The target was bacterial acyl carrier protein.

Target sequence: MSVVRLDRGRITLAVKKVVIAESRLTISPDQVADDEPLNGALLSINSLGFVGMLIQLEDQLDVTLNDDLFVGRSFTTVADLVDVIQNHSEIGG

Starting nanobody (VHH), numbered sequentially along the chain: QVQLQESGGGLVQPGGSLRLSCAASGLSISGNLLSWYRQAPGKERELVATTKGPGVSPQYADSVKGRFTISRDNAKNTVSLQMNSLKPEDTAVYYCNLVRQPGSSFTPYWGQGTQVTVSS

Here is the predicted structure of the unmutated complex.
């Protein structure tokens, strides 16, 4: 194995665990849909929590995410967050 | 096109003061979450102060409470950080952050950062 790239499954699991914890829920990641709204009926992420999760995910996934790729992007669902992390991981790899 | 531009950083002696300013263009700061973060070399970016809007007290990291004051000026479209009693531990790049949340979506914006160095 010469290069280890973050696969989408690993990113998705990390994101789901973080959004569950930030929403103060005690459910399994497999109970969160990929298109689950970050602030809706199940998850309750506010703006401050959103930024905190980005920082936490950089640390948990051992990646540096370029702020420029976040600027101007809208994040509504779990998948939106997974997508941006996956793109940064591939570009930075 | 939204941009955040920090200013006011520099070199200061321990015990000194600095006032950081962040000017926003391309959108109004009114109604949006505004924060200052900082990052020292080899450390992760940390929240310093945040202002949620009218009628809500600002929040501060424990390490800066009583020394730093965040304020916003909606008319000038700026957010500021008054930093008093500065310590070497406050040395970092300071970043302005704005999160726009229309409905259920989050749109974060970051400035480029301004260096604060506290050294004798």
């Amino acid at each position: 194995m010469s290069v280890v790239r973050l696969d989408r499954g690993r990113i998705t699991l990390a994101v789901k665990k973080v959004v569950i914890a930030e929403s103060r829920l005690t459910i399994s990641p497999d109970q969160v849909a990929d298109d689950e709204p970050l602030n809706g009926a199940l998850l309750s992420i506010n703006s401050l929590g959103f930024v905190g999760m980005l920082i936490q995910l950089e640390d948990q996934l051992d990646v540096t995410l370029n702020d420029d790729l976040f600027v101007g992007r809208s994040f509504t669902t779990v998948a939106d967050l997974v997508d941006v992390i996956q793109n940064h991981s591939e570009i930075g790899g | 096109q939204v941009q955040l531009q920090e200013s006011g950083g520099g070199l200061v002696q321990p015990g000194g003061s600095l006032r950081l300013s962040c000017a926003a263009s391309g959108l109004s700061i009114s109604g949006n979450l505004l924060s200052w973060y900082r990052q020292a070399p080899g450390k992760e970016r940390e929240l310093v102060a945040t202002t949620k809007g009218p009628g809500v007290s600002p929040q501060y990291a424990d390490s800066v409470k009583g020394r730093f004051t965040i304020s916003r000026d909606n008319a000038k479209n700026t957010v500021s950080l008054q930093m008093n009693s500065l310590k070497p531990e406050d040395t970092a790049v300071y970043y302005c952050n704005l999160v726009r949340q229309p409905g259920s979506s989050f749109t974060p914006y970051w400035g480029q950062g301004t260096q604060v160095t506290v050294s004798s």

All structures and binding outcomes here are computational predictions, and none has been measured.

## L33H and F106M

The binder changes L33H in CDR1 and F106M in CDR3 were together expected to reduce affinity. In the starting design, L33 lay against target S47 and L48. The binder's F106 nestled among target L38, N39, I45, N46, S47 and F50 and shared a backbone hydrogen bond with target F75. The mutant could not be placed reliably, perhaps because histidine is more polar than leucine and methionine lacks a flat ring. The starting design remained the parent.

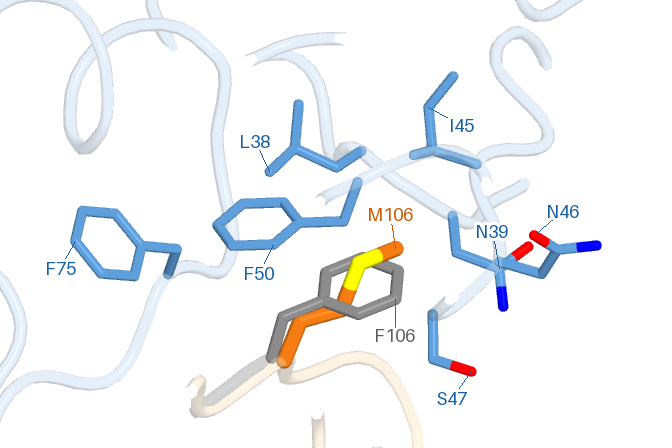
F106M beside target L38, I45, F50 and F75, with the old side chain gray, the new one orange and target residues blue. Throughout, dashed lines are the polar contacts of just the one model drawn; the discussion ignores those that don't recur across predictions.

## G55D and P108M

With G55D in CDR2 and P108M in CDR3, the mutant came out ahead in the prediction. Position 55 had no steady target contact before or after. Binder P108 had rested on target F50, F70 and F75; methionine kept F50 and F70, reached L54 and formed a backbone hydrogen bond with target G72. Binder T107 lost its hydrogen bond to target S74. A longer, flexible nonpolar side chain plausibly suited this hydrophobic patch, although neither change was tested alone. Both were carried forward.

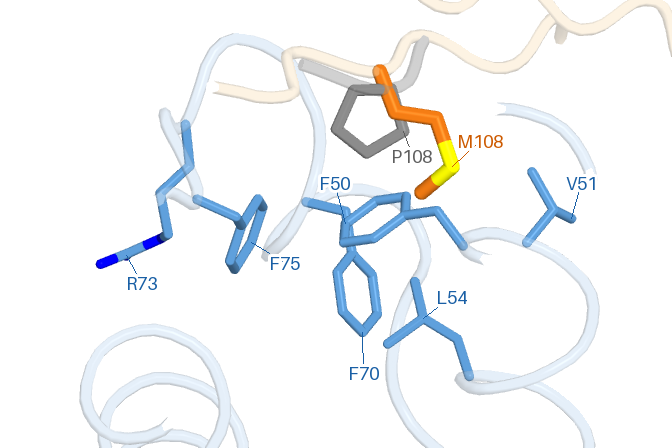
P108M among target F50, V51, L54, F70, R73 and F75.

## V99I and S105G

A large drop in affinity was predicted for V99I with S105G, both in CDR3. The parent's V99 touched target S47, and its S105 hydrogen-bonded to target T76. No dependable model of the mutant complex emerged. Glycine has no hydroxyl and may have loosened the loop, while isoleucine may have fitted valine's space poorly.

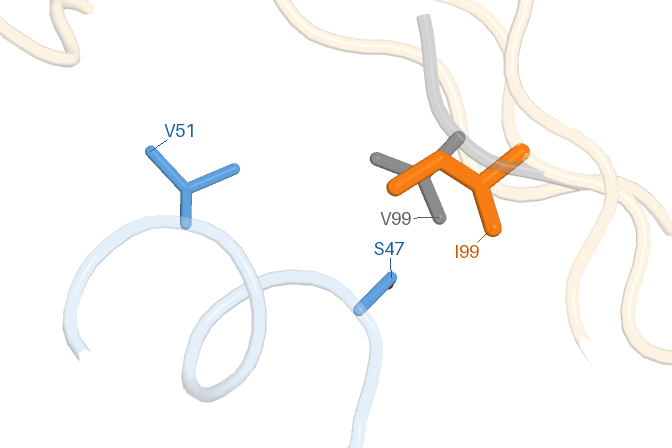
V99I next to target S47 and V51.

## L33F and F106L

The mutant carrying L33F and F106L fell far behind the parent in the prediction. Its position on the target was uncertain. Both changes preserved hydrophobicity, but one added a ring beside target S47 and L48 and the other removed a ring from the site around target L38, I45 and F50. Shape therefore seemed to matter at one or both positions.

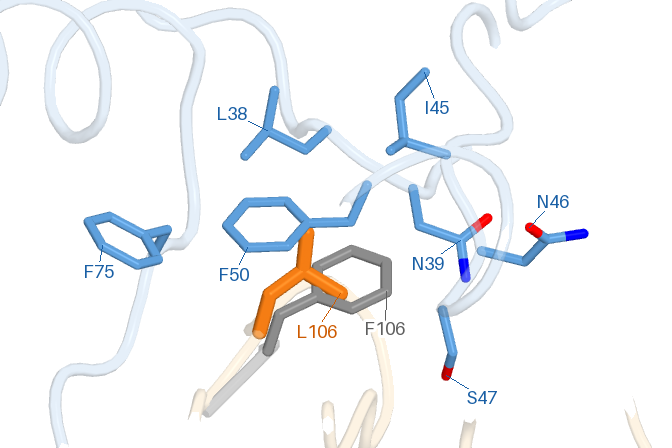
F106L with target L38, I45, F50 and their neighbours.

## S105W and F106N

Changing adjacent CDR3 residues with S105W and F106N was expected to reduce affinity sharply. Tryptophan replaced the small hydrogen-bonding partner of target T76, and asparagine put a polar amide where phenylalanine had met target L38, I45 and F50. Either mismatch could explain why the mutant found no convincing placement.

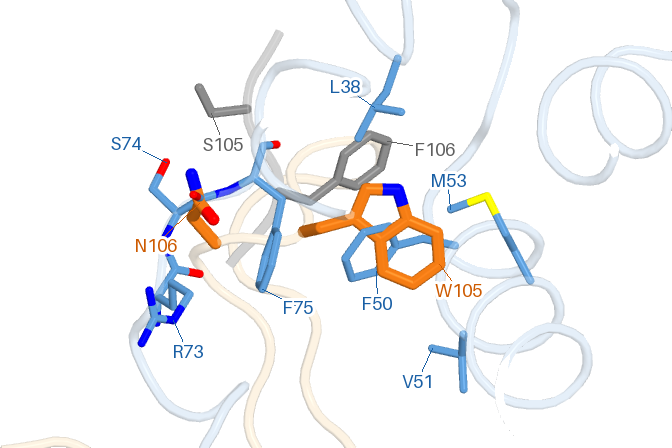
F106N and S105W laid onto the parent's pose, near target L38, F50, S74 and F75.

## V99Q and F106M

V99Q combined with F106M came out far behind in the prediction. The compact valine against target S47 became a longer polar residue, and the aromatic ring beside target F50 again became a flexible chain. Without a trustworthy model of the complex, the loss could not be traced to particular contacts.

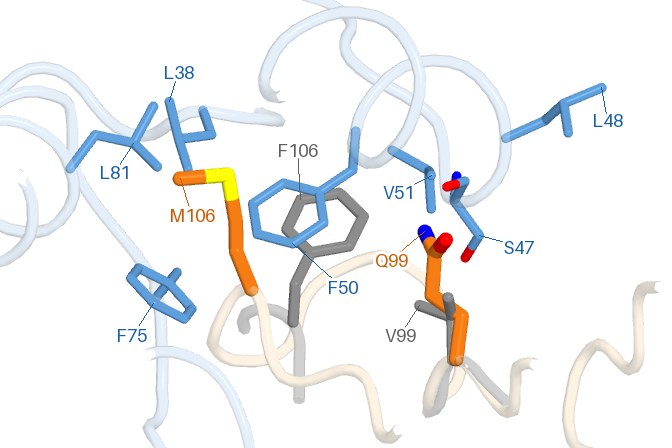
F106M and V99Q superimposed on the parent's pose, with target L38, S47, L48, F50 and F75.

## N97Y and V99S

Predicted affinity fell steeply with the CDR3 changes N97Y and V99S. In the parent, N97 only grazed target V51, while V99 sat against target S47. The mutant had no well-defined binding mode. Tyrosine may have crowded the target helix, or serine may have offered too little nonpolar surface to replace valine.

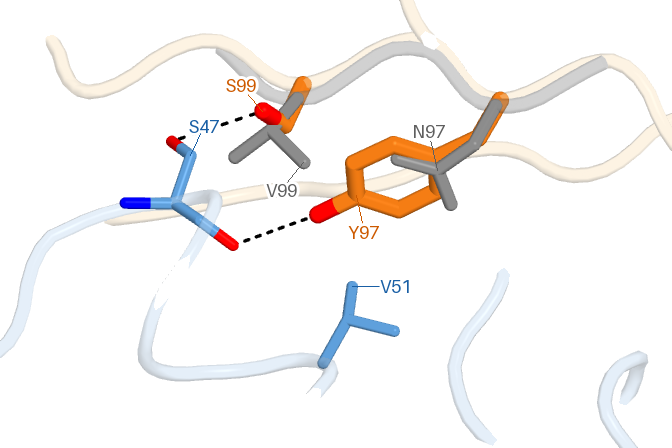
V99S and N97Y beside target S47 and V51.

## V99S and Y109D

Pairing V99S with Y109D, also in CDR3, was expected to reduce affinity greatly. Binder Y109 had covered target V71 and G72, a surface with no positive charge to reward an aspartate. This mutant also could not be positioned with confidence. The repeated loss cast suspicion on V99S, but its partner change could have been responsible each time.

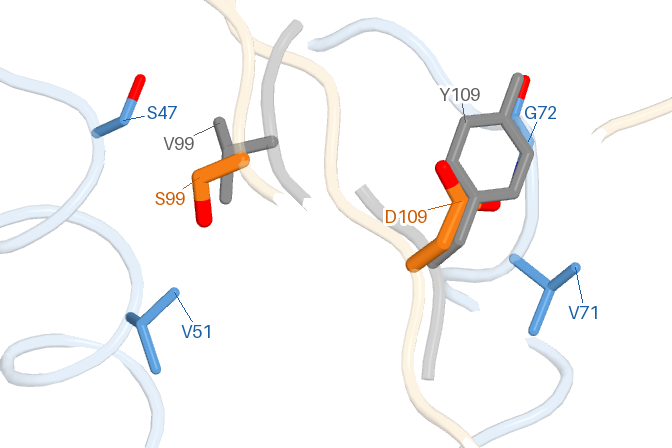
V99S and Y109D with target S47, V51, V71 and G72.

## F106L and M108F

The prediction put F106L with M108F far behind the parent. These changes removed the ring beside target L38 and I45 and added one where methionine had met target F50, L54 and F70. No reliable arrangement resulted, which suggested that an aromatic residue at 108 could not simply stand in for one at 106.

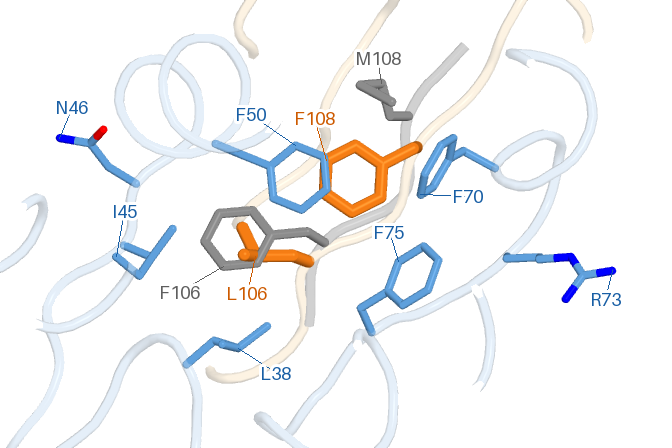
F106L and M108F near target L38, I45, F50, F70 and F75.

## L33H and S105N

L33H and S105N together were expected to weaken binding substantially. Histidine brought polarity next to target L48, and asparagine replaced the serine bonded to target T76. Asparagine can also form hydrogen bonds, but its different reach may not have suited this spot. The modelled complex was too uncertain to show whether the bond survived.

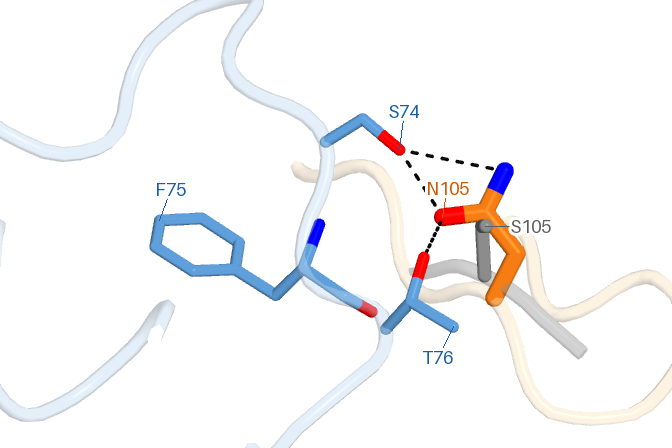
S105N alongside target S74, F75 and T76.

## L33V and F106R

The mutant with L33V and F106R trailed the parent by a wide margin in the prediction. It settled into no clear orientation. Valine shortened the side chain facing target S47 and L48, while arginine brought a charge to the largely nonpolar site around target L38, I45 and F50, where burial would probably be costly.

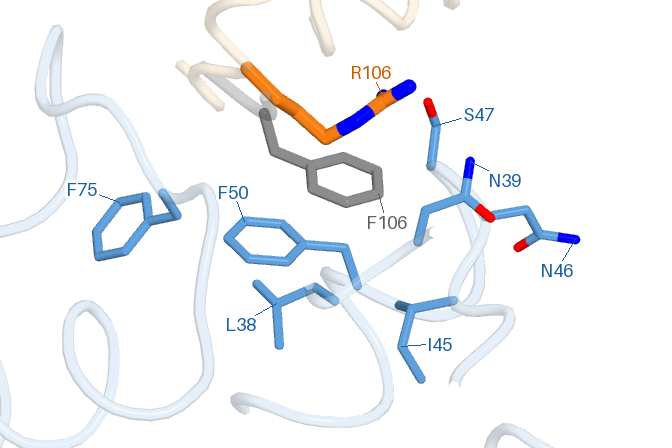
F106R overlaid on the parent's pose, among target L38, I45, F50 and F75.

## V56S and P102V

V56S in CDR2 and P102V in CDR3 were together expected to enhance affinity greatly. Neither position touched the target consistently before or after, so direct contacts did not explain the gain. Removing proline may have let CDR3 adopt a better shape, and serine may have suited a solvent-facing position, but both ideas were conjecture. This mutant became the parent.

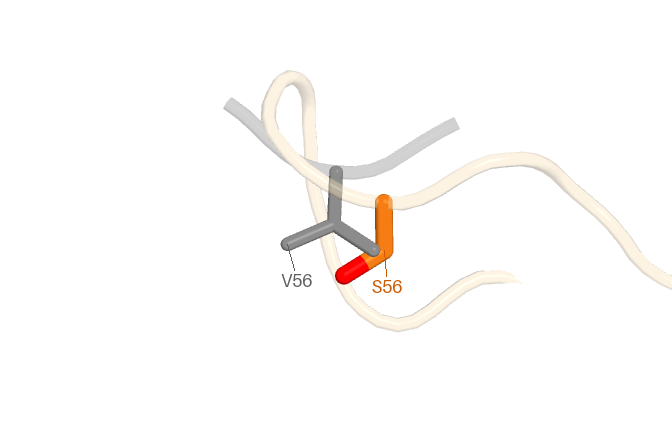
V56S, with no target residue near enough to be drawn.

## S104E and T107L

With S104E and T107L in CDR3, the mutant came out behind in the prediction. Binder S104 had lain against target N39, whereas glutamate contacted target P37 instead. Binder T107 had only brushed target R73 and S74, and leucine made fuller contact with S74. Losing the N39 contact or adding a charge may have outweighed that extra packing. Neither change was kept.

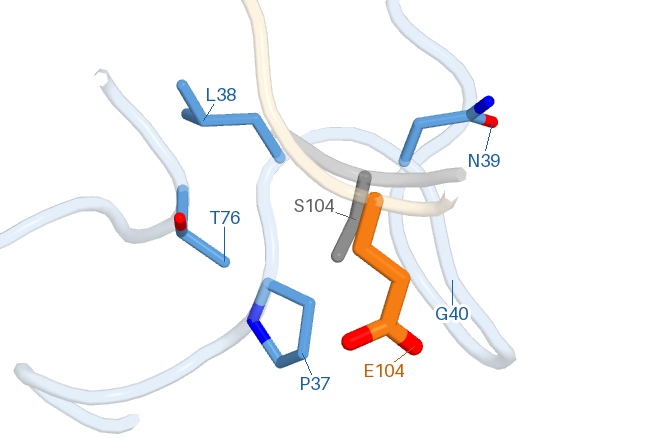
S104E near target P37, L38, N39, G40 and T76.

## S30I and T107W

The prediction placed S30I in CDR1 with T107W in CDR3 ahead of the parent. Position 30 made no lasting target contact as either residue. Tryptophan lay against target S74, where threonine had only skimmed R73 and S74. Its broad ring may have helped, but leucine had also reached S74 in a mutant that lost ground, and a contribution from S30I could not be excluded. Both changes passed into the new parent.

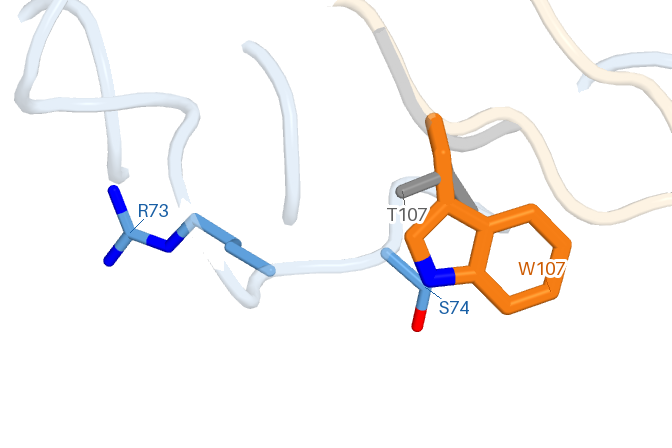
T107W beside target R73 and S74.

## T50M and G103D

T50M in CDR2 with G103D in CDR3 was expected to reduce affinity markedly. Methionine turned a marginal contact with target L48 into firmer packing, and position 103 kept its backbone hydrogen bond to target N39, so the contacts did not account for the loss. The loop may have needed glycine's backbone freedom or tolerated the added charge poorly. The parent was retained.

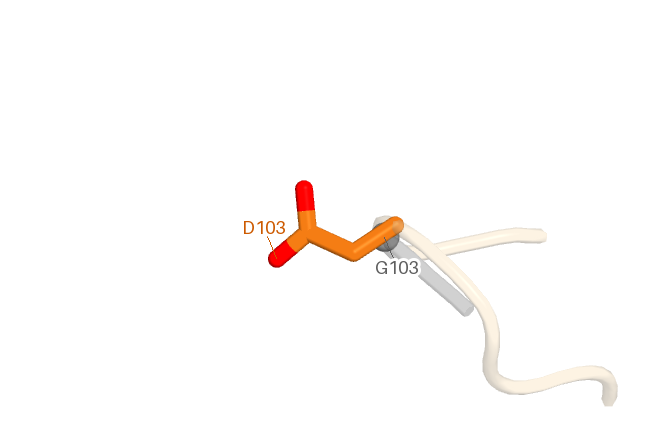
G103D, with no target residue close enough to appear.

## L33V and Q101F

A much lower affinity was predicted for L33V combined with Q101F in CDR3. The parent's L33 and Q101 both engaged target S47, the first by packing and the second through a hydrogen bond. Phenylalanine's side chain cannot make that bond, and valine has less reach than leucine. Disturbing both contacts may be why the mutant could not be placed securely.

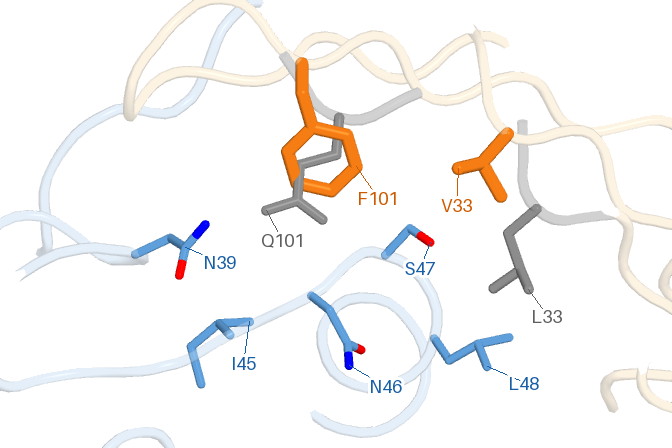
Q101F and L33V with target N39, I45, N46, S47 and L48.

## N97Q and F106Q

The mutant bearing N97Q and F106Q ended up far behind in the prediction. N97Q lengthened an amide that had scarcely reached target V51, and F106Q made the residue facing target L38, I45 and F50 polar. The binding geometry was unresolved. Loss of the ring seemed the likelier cause, given its extensive contacts in the parent.

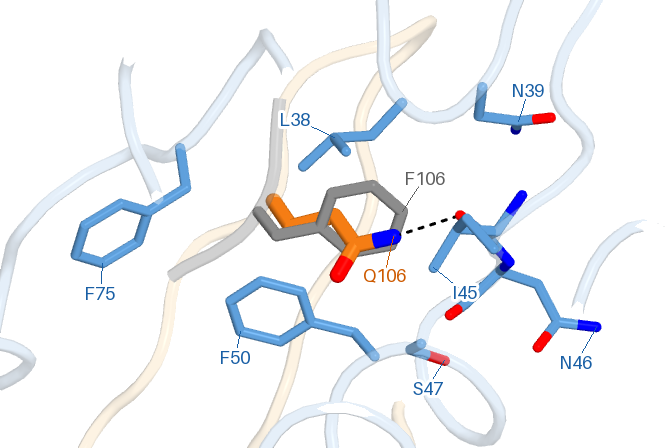
F106Q amid target L38, I45, N46, F50 and F75.

## N97V and F106Y

N97V with F106Y was expected to reduce affinity by a large amount. Valine, like asparagine, only grazed target V51. Tyrosine kept the contacts with target L38, I45 and F50 and the backbone bond to F75, and it added packing against F75 and a hydrogen bond to the I45 backbone. Binder T50 also gained contact with target L48. However, position 106 no longer rested against target N46 and S47. Accommodating the hydroxyl may have shifted the ring unfavorably, though the effect of N97V was not separated. Both changes were dropped.

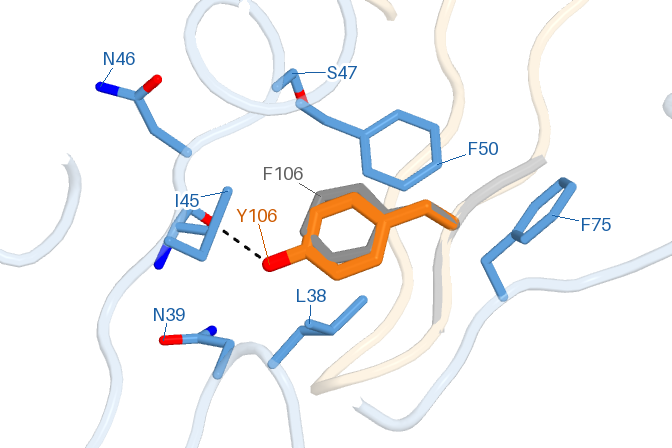
F106Y with target L38, I45, N46, S47, F50 and F75.

## The resulting design

The best design carried S30I, G55D, V56S, P102V, T107W and P108M. It came out far ahead of the starting nanobody in the prediction, with a confidently modelled interface.

Final sequence: QVQLQESGGGLVQPGGSLRLSCAASGLSIIGNLLSWYRQAPGKERELVATTKGPDSSPQYADSVKGRFTISRDNAKNTVSLQMNSLKPEDTAVYYCNLVRQVGSSFWMYWGQGTQVTVSS

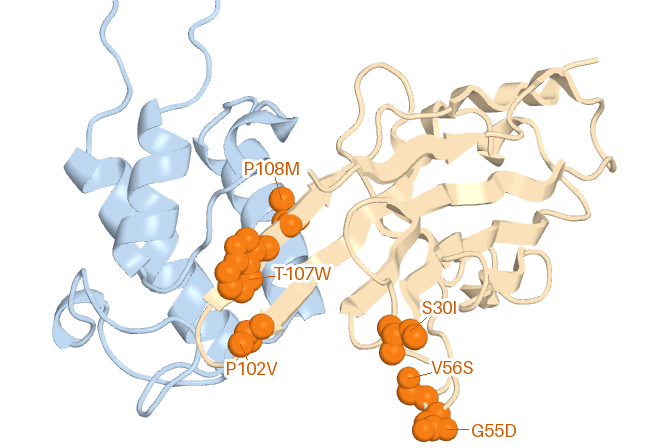
The whole final complex, with the target pale blue, the binder pale orange and side chains that differ from the start shown as orange spheres.

## What the predictions favored

The predictions favored a binder whose CDR3 presented nonpolar side chains around target F50: phenylalanine at 106, facing target L38 and I45, and methionine at 108, facing target V51, L54 and F70. Tryptophan at 107 lay alongside, on target S74. Hydrogen bonds surrounded this core, running from binder Q101 to target S47, from binder G103 and S104 to target N39, and from binder S105 to target T76. The favored residues at 103 to 105 were small and uncharged.

Aliphatic L33 and V99 on the binder met target S47, with L33 also reaching L48. Framework residues L47, Y37 and W110 covered the target's L48, V51 and I55, and binder R45 formed a salt bridge with target D67. These framework positions were never varied, nor was binder E44, which sat near the like charge of target D59.

The clearest thing to avoid was replacing F106, since every mutant that did so fell behind, even with tyrosine. Mutants altering L33, N97, V99 or S105 also lost, as did those adding an acidic residue at 103, 104 or 109. All changes came in pairs, so these preferences remained inferences. Added contacts alone did not ensure a predicted gain. The mutants that advanced left F106 and its polar surroundings from 103 to 105 in place, and each paired a change at 102, 107 or 108 with one at a CDR1 or CDR2 position lacking steady target contact.